The target was DNA-3-methyladenine glycosylase I.

Target sequence: MTPFDEIHARALQHHPDLDERLAAHPSPKPADQLRAVPDDRWLAQMTRCVFQAGFVWKVIEAKWEGFEAAFEGFDPSRISFWSDDDIARLVSDERIVRNGQKITATVANARMVADLSAEHGGFGAFMADWPREDQAGLLALLKSRGSRVSGMTGQYFLRFSGWDAWILSGDVGAALVREGIVDKAPTSKSAIARSAEAIAAWARESGRSHSEVSRILALSVG

Starting minibinder sequence: MKTEYKILYELLRSKLKEKLSEEQFKQAMKQLKLSIPNATDEEKVKFIKLILEIMEKHPNWYKPE

Predicted structure:
Amino acid sequence: MTPFDEIHARALQHHPDLDERLAAHPSPKPADQLRAVPDDRWLAQMTRCVFQAGFVWKVIEAKWEGFEAAFEGFDPSRISFWSDDDIARLVSDERIVRNGQKITATVANARMVADLSAEHGGFGAFMADWPREDQAGLLALLKSRGSRVSGMTGQYFLRFSGWDAWILSGDVGAALVREGIVDKAPTSKSAIARSAEAIAAWARESGRSHSEVSRILALSVG
Amino acid sequence: MKTEYKILYELLRSKLKEKLSEEQFKQAMKQLKLSIPNATDEEKVKFIKLILEIMEKHPNWYKPE
């Protein structure tokens, strides 16, 4: 495998301000901080990512205060019991982006968060205890148990919630092909597993998080 | 209001098509339609104006970063 210092040097050549770019993004949270995150904050972040998918992300940011009000602070134990009448009410609520499918997904995701919270003594505990090297398994569980939390949306949810997540973007995929880790953009289970192993190995070698290795990989292609 | 909606809708459609891949554009238009169910013409205009203002303020609006 290419030494990570060479990949970092490539990223620096493209971006002389690399250190500033890396410092501008939040670091992954330590396990004790993940564990302390309340369930409503996990559902809120999940919902933000679901609504941003396939749309103009800044619109969701601009309306976020309205989302917090409309979803009553994102309490999963309450939202998990919302009915079709509650969904219909929100479809007419101009404080949010009134996408019925995404509102329905939020109710389903509230149920998942509440269930996993009960099973693990908090959703934060569930997230904090999941092995860092098994992001693919975590994504598979969220895809299976949740609604509209799959593909890139799932990866963004992990990253923006503070979990130490790689994102297999087009640029990361191109870097992985360049380094001979995969033959083409990683979409199969085996290609994703090889990608995850390489990222973990580079993270151990460099002392960096999986998130930062992923970001440096993306920046190394231009 | 109805005429203003059509003008703003076509402007938004044009800006989305300019920056997005064909697949991304189709998804964004689908999401736009799904996001204004049962909205009055005034509500539709207000929503589209908000999107256009955000796109103007953030020239890289089409990128997740």

Every structure and every verdict on binding here came from computation, not from experiment.

Swapped into the starting binder, Gln31Asn did not appreciably alter predicted binding. In the binder's second helix, Gln31 had rested against target Phe55 and hydrogen-bonded to target Asn99 and Lys102. The shorter asparagine stayed on Phe55 but bonded instead to the target backbone at Ala53 and Gly54, while binder Ser35 lost its backbone hydrogen bond with target Arg98. The exchange appeared even, and the starting sequence remained the working design.

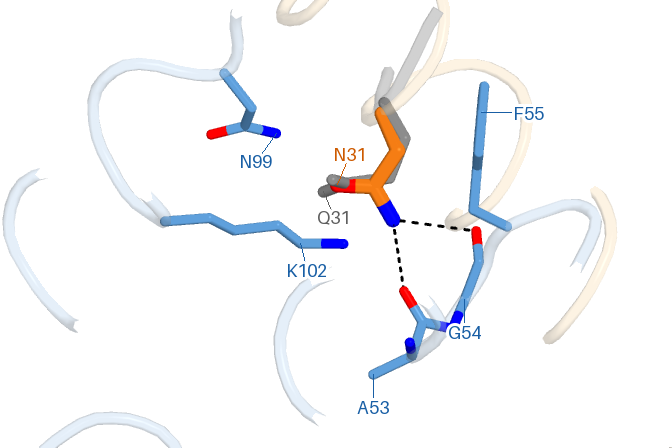
Gln31Asn, with the old side chain in gray, the new one in orange, and target Ala53, Gly54, Phe55, Asn99 and Lys102 in blue. These views use one predicted model apiece and draw its polar contacts as dashes; the discussion ignores those that don't recur across predictions.

With Gln31Asn/Glu65Ser, predicted binding came out stronger than for the working design. Asn31 behaved as before. At the binder's C-terminus, Glu65 had lacked a steady partner, whereas serine hydrogen-bonded to target Glu61. Since Gln31Asn alone had been neutral, the gain pointed to Glu65Ser, perhaps because a hydroxyl can approach an acidic group that would repel a carboxylate. Both mutations were carried forward.

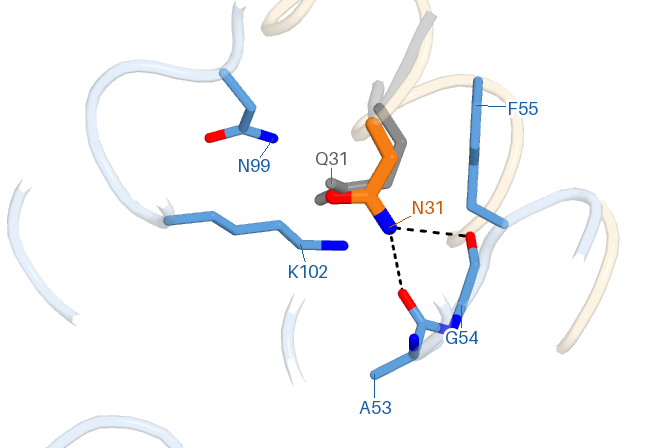
Gln31Asn beside target Ala53, Gly54, Phe55, Asn99 and Lys102.

Pro64Asp amounted to a neutral mutation for modelled binding. In the binder's C-terminal loop, aspartate lay against target Trp57 as proline had, although binder Ser65 lost its bond to target Glu61. The contact with Trp57 apparently did not require the proline ring. The mutation was not kept.

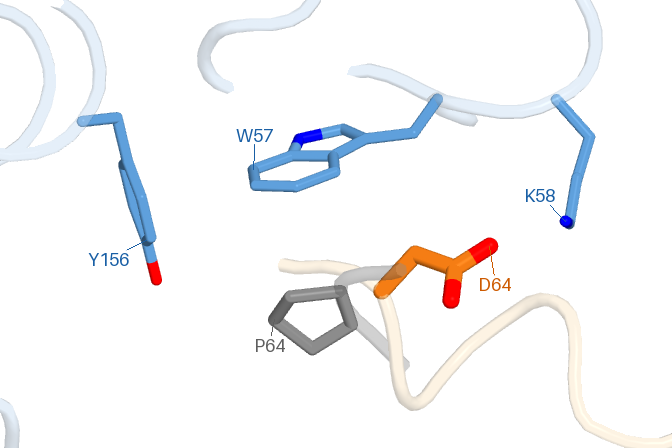
Pro64Asp with target Trp57, Lys58 and Tyr156.

Introduced into the working design, Trp61Phe boosted predicted binding. The smaller ring preserved this loop residue's contact with target Val56, and its backbone now hydrogen-bonded with that of target Trp57. Farther away, binder Ser35 and Pro37 regained target Arg98 and binder Asn38 bonded to target Ser92, while the losses included the salt bridge from binder Lys46 to target Glu94. Phenylalanine may have let the loop settle closer to the target's main chain, and it was retained.

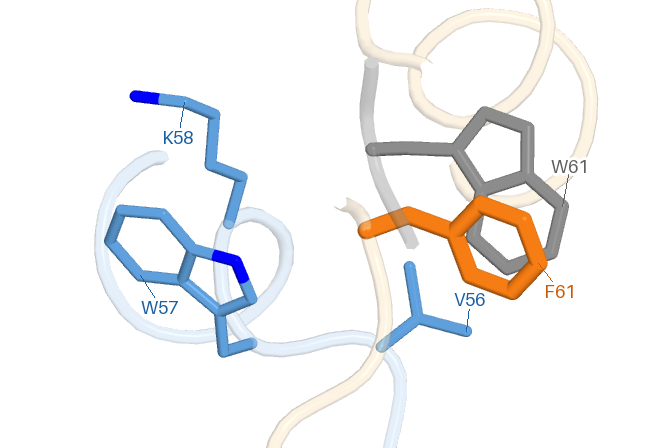
Trp61Phe with target Val56, Trp57 and Lys58.

With Ser65Thr, computed binding came out weaker. In the working design, Ser65 had come to use its backbone to hydrogen-bond with target Met152 and Thr153. Threonine gave up those bonds and only grazed target Arg215. Although it preserved the hydroxyl, its added methyl group may have kept the chain end from fitting there. Serine stayed.

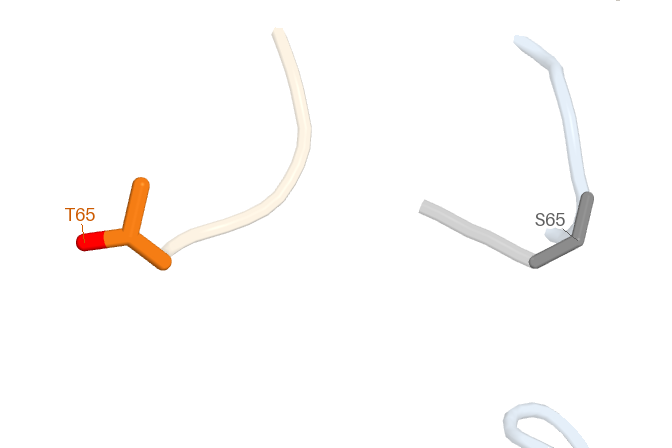
Ser65Thr, with the old binder laid onto the new pose and no target residue near enough to draw.

Gln27Glu ranked as an upgrade to predicted binding and joined the working design. Both side chains lay against target Gly54 from the binder's second helix. The mutation added a negative charge with little change of shape, but no new interaction appeared, so the contacts did not explain the gain.

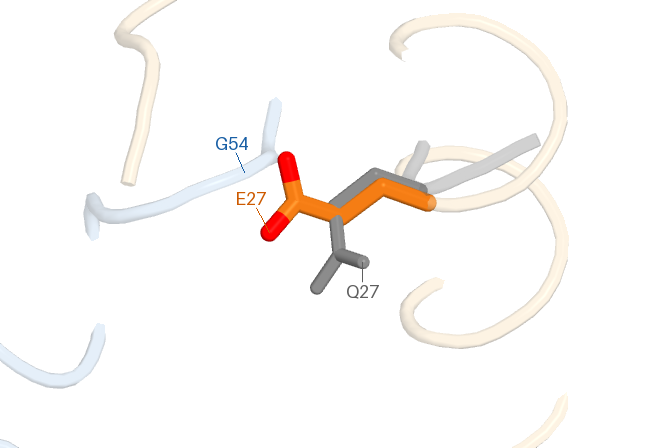
Gln27Glu beside target Gly54.

Swapped in together, Asn31Val/Asn38Trp/Glu43Asp left modelled binding about where it had been. Valine replaced the hydrogen bond to target Gly54 with simple contact and stayed against target Phe55. In the binder's loop, Trp38 lost the hold that asparagine had on target Ser92, while in the third helix Asp43 preserved the salt bridge to target Arg98 and remained near the like charge of target Glu94. Binder Ser35 traded Arg98 for target Phe55 and Asn99. Gains and losses may have cancelled, and none of the mutations was kept.

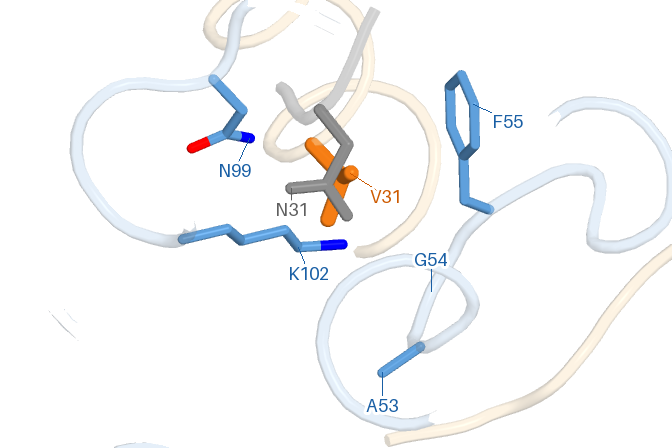
Asn31Val with target Ala53, Gly54, Phe55, Asn99 and Lys102.

With Asn31Ile/Phe47Tyr, predicted binding came out far weaker. Isoleucine touched target Phe55 and Val56 but could not supply the hydrogen bond to target Gly54. In the binder's third helix, Tyr47 kept target Val59 and Val97 but lost Phe55. The whole binder shifted, and its Glu27 left Gly54. An added hydroxyl may have suited this nonpolar patch poorly, though the two mutations' effects could not be separated. Both were dropped.

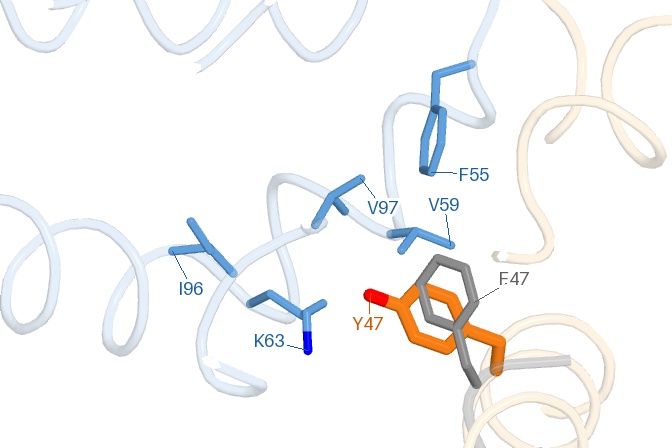
Phe47Tyr among target Phe55, Val59, Lys63, Ile96 and Val97.

Ile54Val was essentially neutral for computed binding. Though a carbon smaller, valine still reached target Val56, Lys58 and Val59 from the third helix, which suggested that the extra bulk was dispensable. Elsewhere, binder Phe47 lost target Val59, and binder Ser65 lost a bond to target Thr153. The working design was unchanged.

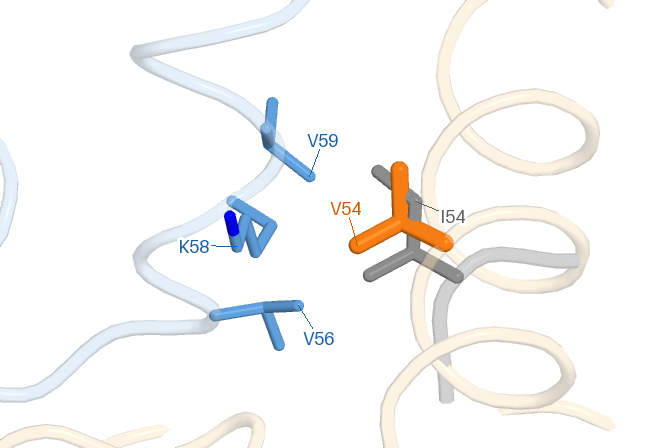
Ile54Val with target Val56, Lys58 and Val59.

Placed in the working design, Tyr62His severely impaired predicted binding. From the binder's C-terminal loop, tyrosine had covered target Gly54 and Phe55, whereas histidine found no lasting contact. Binder Met55 also parted from target Val56. Glycine leaves the main chain open to a broad aromatic ring, and the smaller, more polar imidazole was probably a poor substitute. Tyrosine was retained.

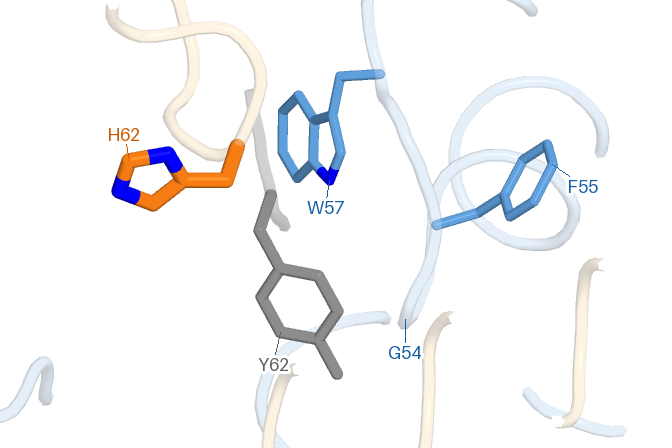
Tyr62His with target Gly54, Phe55 and Trp57.

With Asn38Val/His58Glu/Tyr62Gln, modelled binding came out far weaker than for the working design. Val38 exchanged target Ser92 for target Val91, and Glu58 lay against target Lys58 as histidine had, without forming a salt bridge. Gln62 made hydrogen bonds with target Phe55 and Trp57 but gave up the aromatic cover over target Gly54 and Phe55. Given the result for Tyr62His, loss of that ring was the likeliest cause, although the other mutations may have contributed. The variant was set aside.

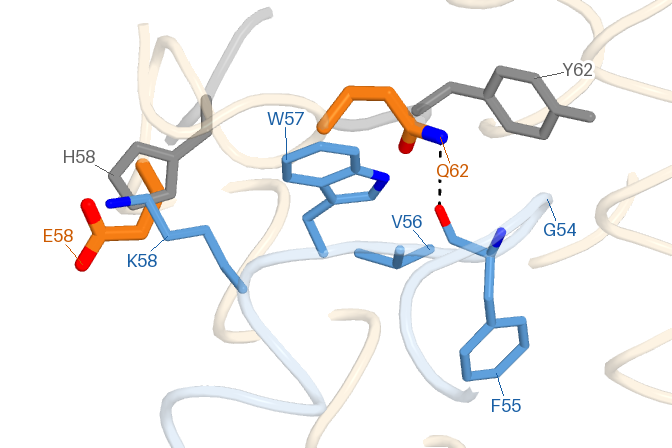
Tyr62Gln and His58Glu with target Gly54, Phe55, Val56, Trp57 and Lys58.

Leu32Val/Lys63Trp was a steep downgrade to predicted binding. Binder position 32 only brushed target Phe55 with either side chain. Binder Lys63, however, had hydrogen-bonded to target Gln52, lain along target Gln52, Trp57 and Tyr156, and paired its backbone with that of target Gly54 and Phe55. Tryptophan kept only the contacts with Trp57 and Tyr156. The lost hydrogen bonds offered a plausible explanation, though this variant did not isolate either mutation, and neither was adopted.

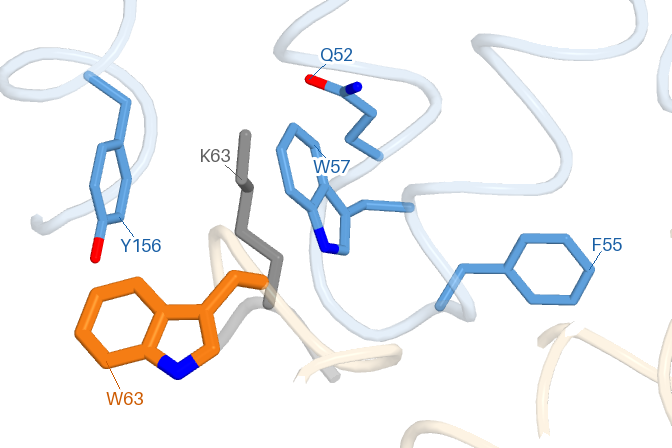
Lys63Trp with target Gln52, Phe55, Trp57 and Tyr156.

Swapped in alone, Leu32Asp greatly impaired computed binding, and the binder could no longer be placed reliably on the target. Leucine's marginal contact with target Phe55 hardly accounted for so large an effect. A carboxylate may have been costly to bury there, or may have unsettled the binder's second helix. Leucine stayed.

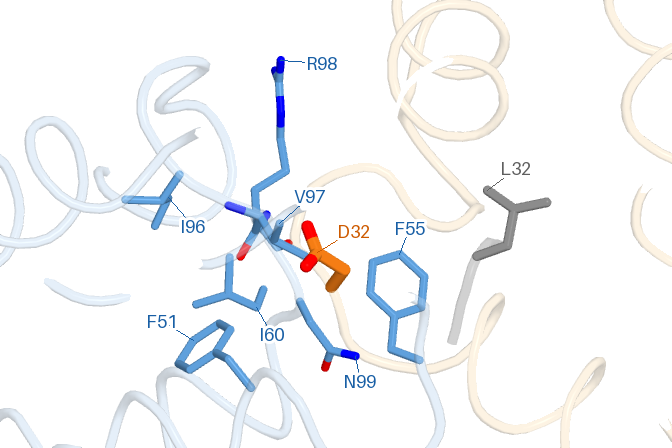
Leu32Asp, laid onto the earlier design's pose, with target Phe51, Phe55, Ile60, Ile96, Val97, Arg98 and Asn99.

With Ile51Leu, predicted binding came out about equal to that of the working design. Leucine kept this third-helix position on target Val56 and Val59 and also reached target Phe55. Binder Leu50 gained Val59 as binder Phe47 lost it. The nonpolar patch seemed to accept either isomer, and the mutation was not carried forward.

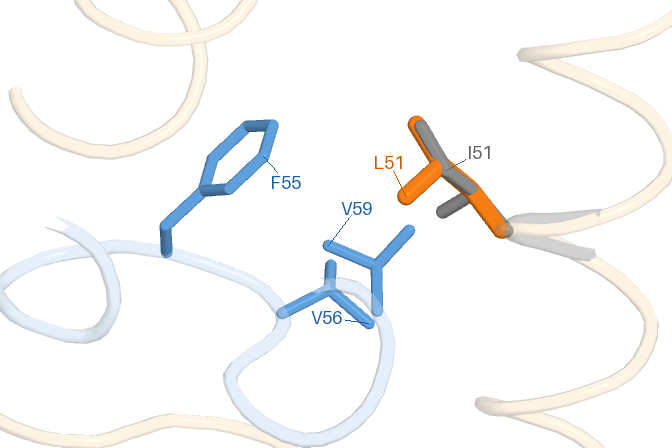
Ile51Leu with target Phe55, Val56 and Val59.

Leu16Phe/Asn38Tyr/Ile54Val counted as an upgrade to modelled binding. In the binder's first helix, Phe16 reached target Val56, where leucine had made no consistent contact. Tyr38 left target Ser92 for target Val91, and Val54 kept the partners of isoleucine. Binder Asn31 and Leu34 picked up target Asn99, while binder Ser35 lost its backbone bond with target Arg98 and binder Pro37 lost Val91 and Arg98. Because Ile54Val alone had been neutral, one or both new rings probably supplied the gain by covering nonpolar surface. All three mutations entered the working design.

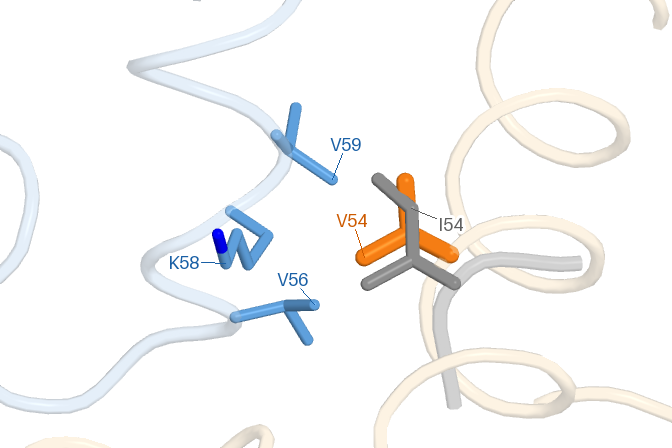
Ile54Val beside target Val56, Lys58 and Val59.

Introduced into this design, Glu27His made little difference to predicted binding. Glutamate had rested on target Gly54, which histidine only skimmed. Despite the earlier gain from Gln27Glu, a negative charge thus seemed unnecessary here, at least in this background. Glutamate was kept.

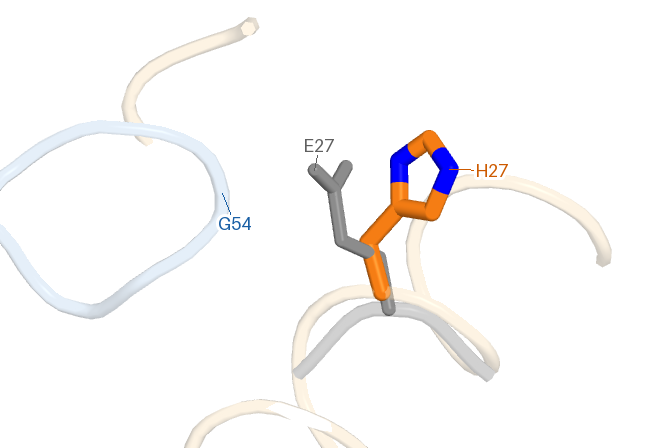
Glu27His beside target Gly54.

With Leu32Val alone, computed binding came out about the same, and the mutation was not adopted. Valine, like leucine, made only glancing contact with target Phe55, which binder Ile51 now also touched. Set beside Leu32Asp, this suggested that the position tolerated a smaller nonpolar residue but not an acidic one. It also pointed to Lys63Trp as the source of the earlier pair's loss, although the working design had since changed.

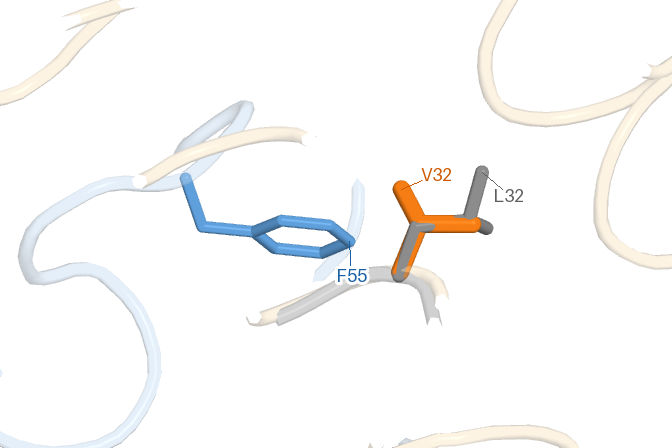
Leu32Val beside target Phe55.

Ser35Asp was a downgrade to predicted binding. At the end of the binder's second helix, serine had lightly touched target Val97, Arg98 and Asn99. Aspartate held no steady contact, even with the arginine. Binder Leu34 and Tyr38 lost target Asn99 and Val91, respectively, to binder Lys33 and Ile36. The larger, charged side chain may have pushed this segment into a less favorable fit, and serine was retained.

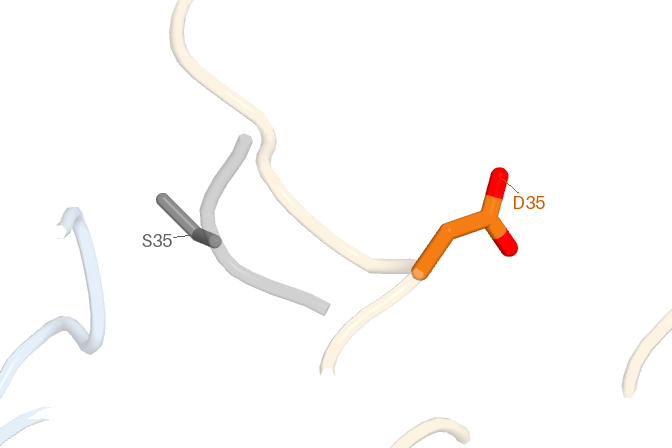
Ser35Asp, with the old binder laid onto the new pose and no target residue near enough to draw.

The best design overall carried Leu16Phe/Gln27Glu/Gln31Asn/Asn38Tyr/Ile54Val/Trp61Phe/Glu65Ser. It was predicted to bind far better than the starting binder, and its interface was modelled with confidence.

Final sequence: MKTEYKILYELLRSKFKEKLSEEQFKEAMKNLKLSIPYATDEEKVKFIKLILEVMEKHPNFYKPS

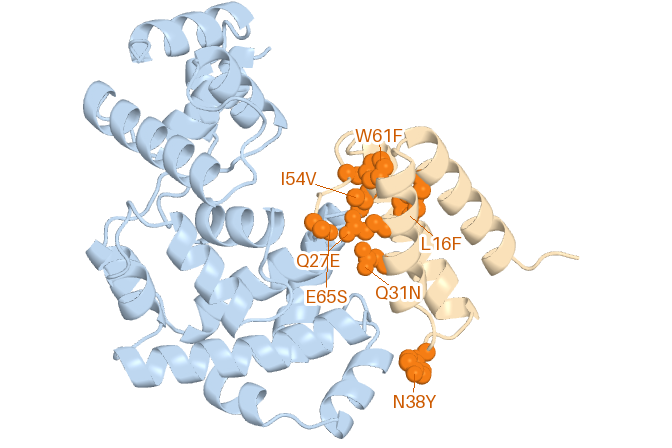
The whole final complex, with the target in pale blue, the binder in pale orange and the side chains that differ from the start as orange spheres.

The predictions favored a binder that surrounded the target's stretch from Gly54 to Val59 with nonpolar side chains and paired with its backbone. Much of this fell to the binder's C-terminal loop. There, Phe61 was preferred to tryptophan against target Val56, and Tyr62 supplied a broad ring over target Gly54 and Phe55. Binder Lys63 offered a slender chain to target Trp57 and Tyr156 and a hydrogen bond to target Gln52, while a small Ser65 bonded through its backbone to target Met152 and Thr153.

In the helices, the favored design set binder Phe16, Phe47, Ile51, Val54 and Met55 against the nonpolar surface of target Phe55, Val56, Val59 and Val97, with similar aliphatic residues tolerated at binder positions 51 and 54. Around them, binder Asn31 bonded to target Gly54 and Asn99, binder Tyr38 covered target Val91, and an acid at binder position 43 paired with target Arg98. At binder position 27, glutamate outranked glutamine and was later matched by histidine.

The predictions disfavored replacing the binder's Tyr62 with smaller polar residues, putting aspartate at its positions 32 or 35, and ending it in threonine. They also argued against Lys63Trp and Asn31Ile/Phe47Tyr, though those mutations were seen only in combination.